The site on this Sel1 repeat protein posed a mixed chemical problem: its helices presented alanine, proline and larger aliphatic residues beside arginines and other polar groups. A binder had to cover the nonpolar surface without leaving those polar neighbours buried and unpaired. Variants of a 67-residue minibinder were compared at this site, each mutant against the best so far, called the working design. All structures and effects on binding came from a model, and none was measured experimentally.

Target sequence: MIRNTIGKLKTILTPRPSATNISPRLLELATSGNVDAQAKLAEIYFNDGGEEHYAASLHWNRQAARQGHPAAQARLVTIYQRGLGVERDPQEASRWLRSIGQPRPRHEPGHAVSGKIAKQEA

Starting binder sequence: SRAEAIERFNRVFMEYVRYNFASGREFSDFDIAAFELYAAAQLSPGSVDRAELERFADEMERRLRAR

The binder met the target through helix 1, helix 2 and the loop between them. Residues below belong to the binder unless marked as the target's.

## E36D

E36D shortened a helix 2 glutamate that formed a salt bridge with target R75. The mutant was predicted to bind better and became the working design. In a shifted pose, D36 kept the bridge and added a hydrogen bond to target T78, suggesting that the shorter side chain placed its oxygens well for both partners.

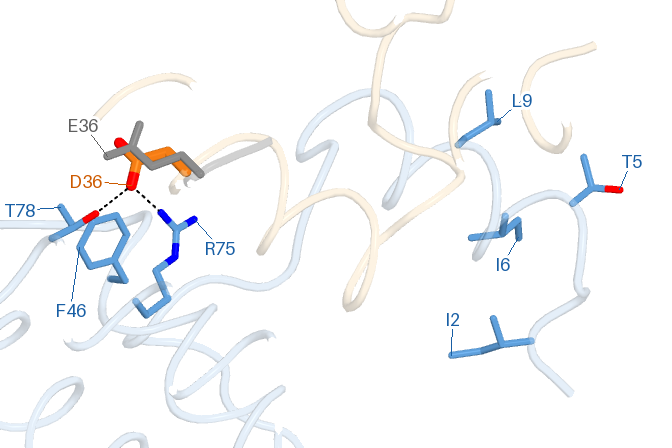
E36D near target F46, R75 and T78, with the old side chain gray, the new one orange and target residues blue. These views use one predicted model apiece and draw its polar contacts as dashes; the description keeps to bonds found in a majority of the models.

## D29W

D29W put tryptophan in place of a helix 2 aspartate paired with target R82. It came out behind in the prediction. W29 found no steady partner and E26 lost a salt bridge to target R88, although F21 gained contact with target R98. A bulky ring may have suited this polar spot poorly, so the lost charge was not necessarily the cause.

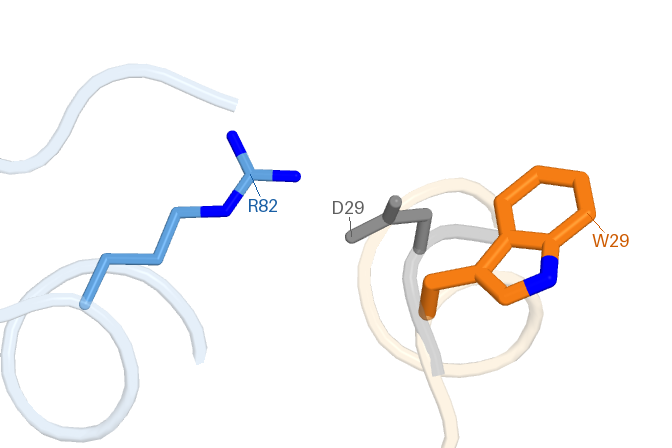
D29W beside target R82.

## F27L and F35L

Two phenylalanines became leucines: F27 in the loop had rested on target V77, Q81 and L97, and F35 in helix 2 on target V77 and L97. The mutant was predicted to bind far better, and both swaps were carried forward. L27 retained target Q81 and L97, while L35 lay against target A74 and V77. F21 moved from target L97 to R98, I32 reached target R82, and E26 lost its bridge to target R88. Smaller side chains probably let the helices fit together more easily, but neither swap could be credited alone.

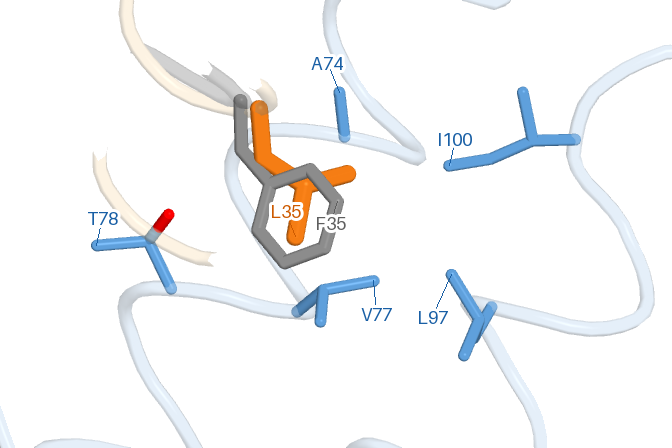
F35L among target A74, V77, T78, L97 and I100.

## D36N

D36N removed the charge from the aspartate that engaged target R75 and T78. Predicted binding was about the same, and D36 stayed. N36 hydrogen-bonded to both residues, implying that a short, well-placed polar group mattered more than a formal charge.

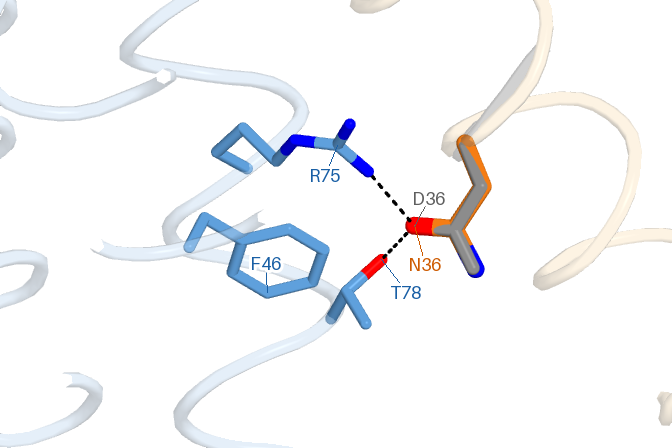
D36N with target F46, R75 and T78.

## L35Y and L43D

These swaps altered two helix 2 leucines: L35 had touched target A74 and V77, and L43 target A39, E43 and A71. The mutant came out far behind in the prediction. It could not be placed reliably on the target, leaving no contacts to interpret. Tyrosine may have crowded the interface, or aspartate may have been repelled by target E43.

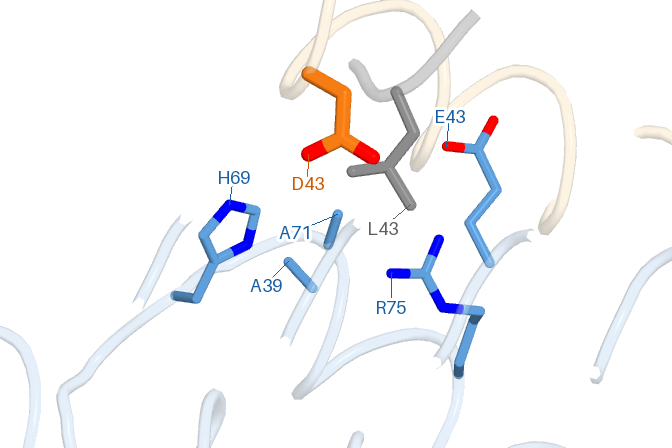
L43D with target A39, E43, H69, A71 and R75.

## L27F and A39G

L27F restored the loop phenylalanine where leucine touched target Q81 and L97, while A39G removed a helix 2 methyl group lying against target A71 and R75. This pair was predicted to bind far worse. F27 regained target V77 and L43 reached target H69, but G39 only grazed target A71. Glycine could have cost packing and helix stability, and the ring could have hindered the fit; their shares were unresolved.

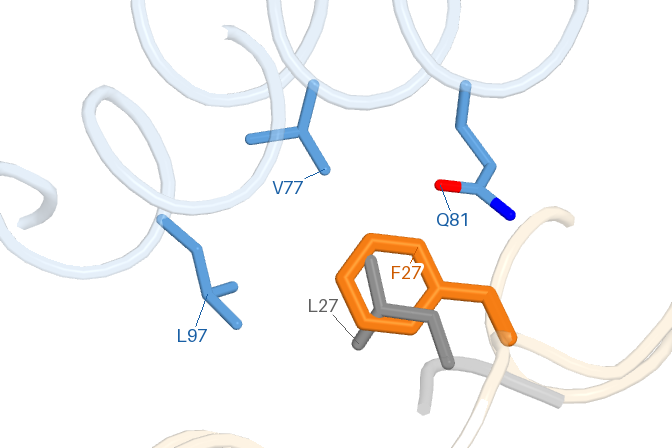
L27F against target V77, Q81 and L97.

## D36H and L43T

D36H replaced the partner of target R75 and T78, and L43T the leucine on target A39, E43 and A71. In the prediction, the mutant came out behind. The pose shifted: H36 lay on target A74 and R75 and hydrogen-bonded to target T78 without a salt bridge, while T43 met target P70. L35 and Y38 reached target I100 as M14 left it, Y38 lost target P70 and A74, and E26 paired with target R88. Either swap could have prompted this apparently poorer arrangement.

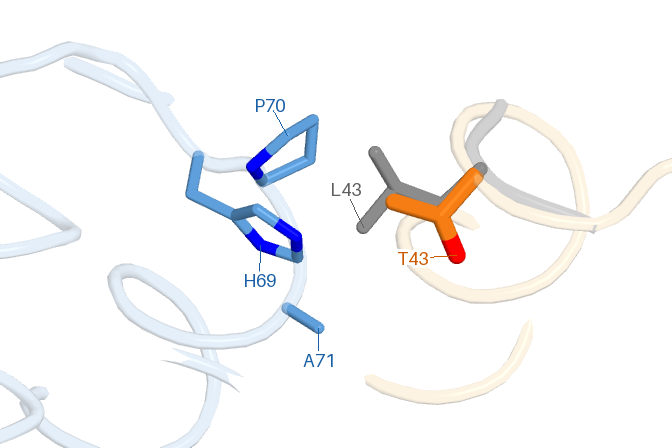
L43T near target H69, P70 and A71, with the old binder laid onto the new pose.

## F13L

F13L trimmed a helix 1 residue that only brushed target I100. The mutant came out level in the prediction and was not kept. L13 made no lasting contact, consistent with a position peripheral to the interface.

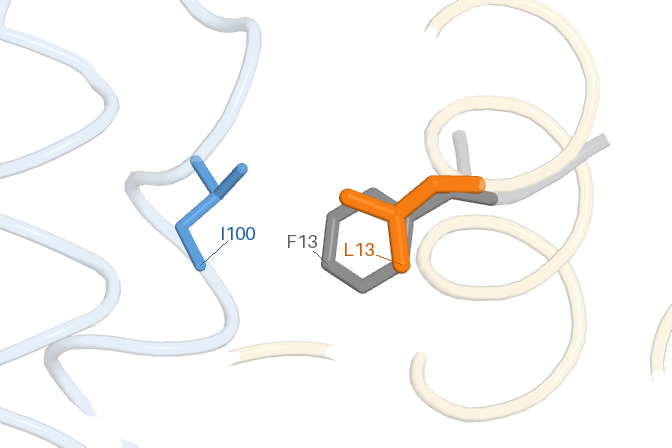
F13L beside target I100.

## E26Q

In the loop, E26Q neutralized a glutamate in marginal contact with target Q81 and R88. Predicted binding hardly changed, so E26 remained. Q26 had no steady partner, and the charge seemed to contribute little in this pose.

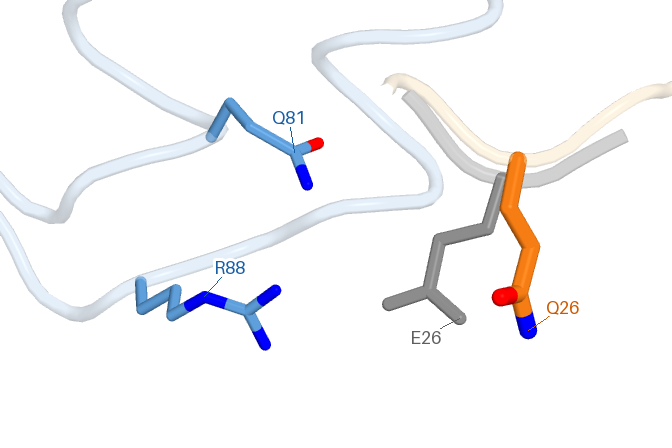
E26Q near target Q81 and R88.

## M14E and E26T

M14E placed an acid in helix 1 where methionine covered target I100 and G101, and E26T changed the loop residue skimming target Q81 and R88. The mutant was predicted to bind worse. Neither new side chain held a target contact. Because position 26 had tolerated glutamine, lost nonpolar packing at position 14 was the likelier cause, though it was not tested alone.

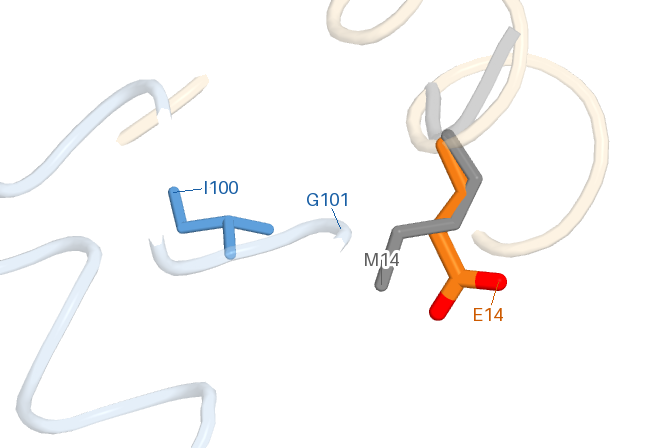
M14E with target I100 and G101.

## Y38W

Y38W enlarged the helix 2 aromatic that rested on target P70 and A74. It came out far behind in the prediction. W38 kept both contacts and added target I100, and F21 gained target L97, so the contacts did not explain the result. The larger ring may have fitted only with strain.

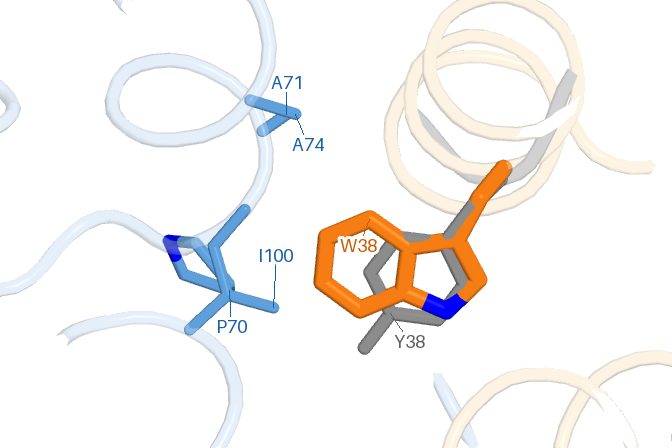
Y38W among target P70, A71, A74 and I100, with the old binder superposed on the new pose.

## F21V

F21V reduced a helix 1 side chain that leaned on target R98. The mutant came out ahead in the prediction and became the working design. V21 touched both target L97 and R98, and L35 also reached target L97. Removing the ring plausibly let both binder helices close around that leucine.

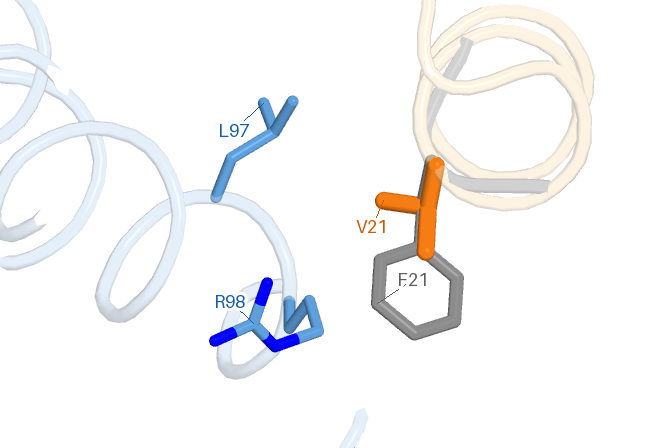
F21V against target L97 and R98.

## D29Q

D29Q substituted a neutral amide for the aspartate bridged to target R82. It was predicted to bind about as well, and D29 was retained. Q29 made no steady contact. The bridge therefore appeared dispensable, which pointed to bulk or hydrophobicity as the earlier problem with tryptophan.

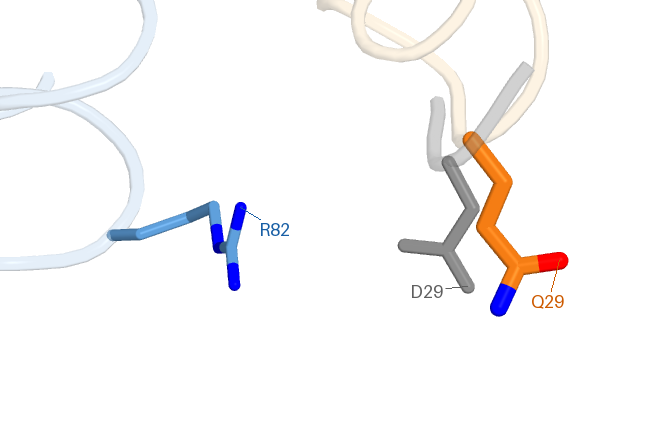
D29Q beside target R82.

## Y38L

Y38L exchanged the ring on target P70 and A74 for a branched aliphatic group. The prediction put this mutant behind. L38 only skimmed those residues, and a new hydrogen bond from Q42 to the backbone of target A71 apparently did not compensate. Leucine probably lacked the reach and flat face of tyrosine.

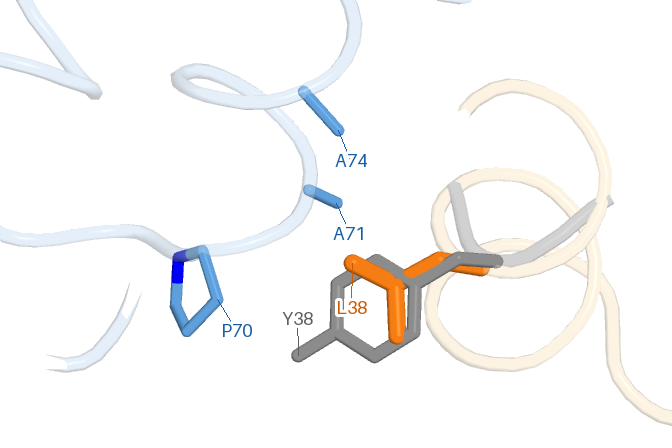
Y38L with target P70, A71 and A74.

## Y38G

Y38G removed the side chain covering target P70 and A74 altogether. The mutant was predicted to bind worse. G38 held no contact with the target, so lost packing was a likely cause, perhaps compounded by glycine's low helix propensity.

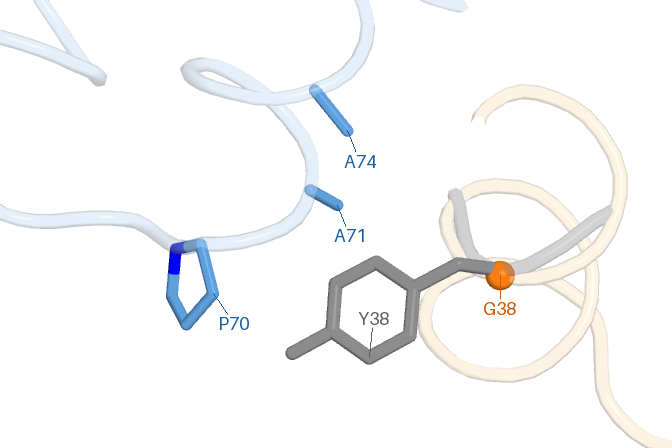
Y38G near target P70, A71 and A74.

## S28E

S28E introduced an acid at a loop serine with no steady target partner. The prediction was essentially unchanged, and the swap was not adopted. E28 likewise engaged nothing, presumably leaving its charge in solvent.

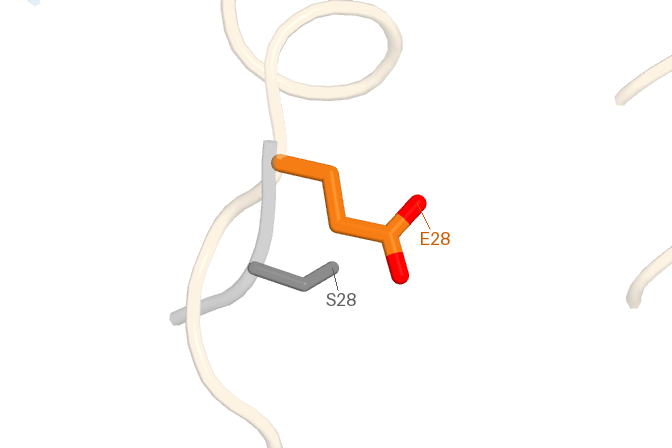
S28E, with no target residue close enough to be drawn.

## L35M and Y38V

In helix 2, L35M changed the leucine on target A74, V77 and L97, and Y38V the tyrosine on target P70 and A74. Together they came out behind in the prediction. M35 preserved the leucine's contacts, whereas V38 scarcely reached target A74; Q42 gained a hydrogen bond to the backbone of target A71. The result resembled those of other small residues at position 38, although a cost from methionine could not be excluded.

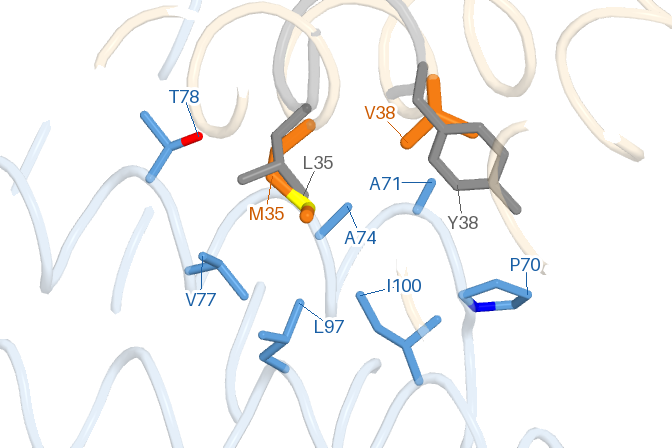
L35M and Y38V among target P70, A74, V77 and L97.

## V21I and A39D

V21I lengthened the valine on target L97 and R98, while A39D put a carboxylate where alanine met target A71 and R75. The mutant was predicted to bind far worse. No dependable pose emerged. Forcing a charge into a snug site seemed more disruptive than adding a carbon at position 21, but the swaps were not separated.

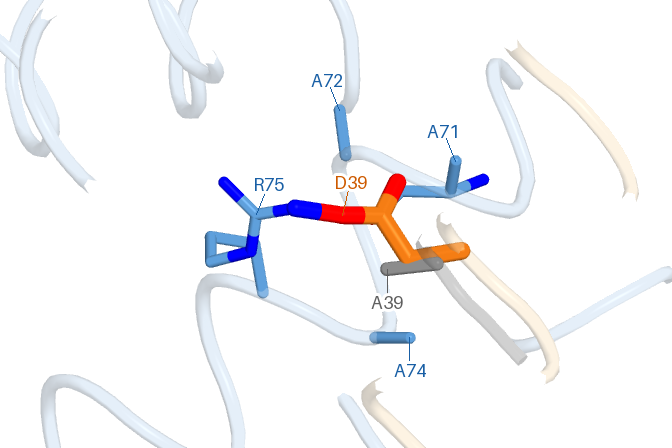
A39D with target A71, A72, A74 and R75.

## D36T and A39E

D36T replaced the aspartate bonded to target R75 and T78, and A39E placed an acid one helical turn along, where alanine touched target A71 and R75. This combination came out behind in the prediction. E39 kept the alanine's contacts and formed a salt bridge with target R75, but T36 only brushed that arginine and lost the bond to target T78. L35 also lost target L97. A relocated bridge apparently could not replace the earlier geometry.

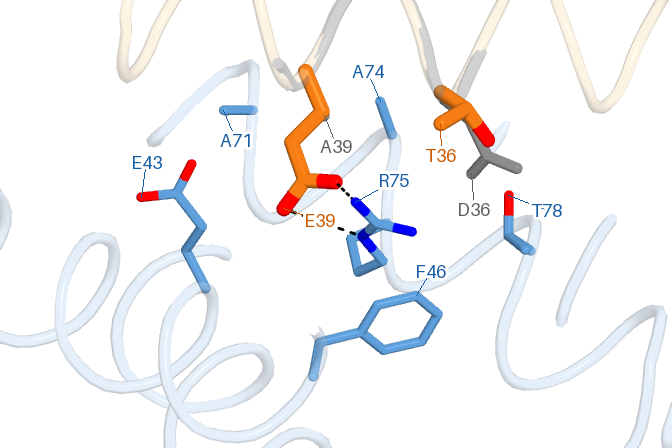
D36T and A39E near target A71, A74, R75 and T78.

## What the predictions favored

The best design carried E36D, F27L, F35L and F21V. It was predicted to bind far better than the start, with a confidently modelled interface.

Final binder sequence: SRAEAIERFNRVFMEYVRYNVASGRELSDFDIAALDLYAAAQLSPGSVDRAELERFADEMERRLRAR

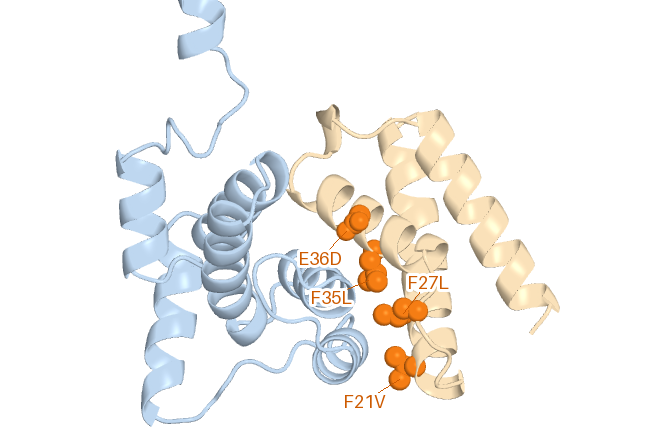
The final complex, with the target pale blue, the binder pale orange and side chains that differ from the start as orange spheres.

The predictions favored moderately sized aliphatic side chains over phenylalanine at several positions: V21 on target L97 and R98 and, tested as a pair, L27 by target Q81 and L35 on target A74, V77 and L97. Nonpolar M14 on target I100 and L43 on target A39, E43 and A71 extended the interface, and alanine suited position 39, although these were varied only in double mutants. V17, I32 and Q42 also made contacts but were never varied.

Position 38 did best with tyrosine over target P70 and A74, ahead of both larger and smaller residues. Position 36 favored a short polar side chain, aspartate or asparagine, able to bond with both target R75 and T78. Positions 13, 26, 28 and 29 tolerated modest swaps without predicted gain.

The predictions argued against tryptophan at 29 or 38 and small residues at 38. With the caution due to paired swaps, they also disfavored acids at 14, 39 or 43, glycine at 39 and aromatic rings at 27 or 35. Overall, they rewarded side chains sized to the surface more than added contacts or salt bridges.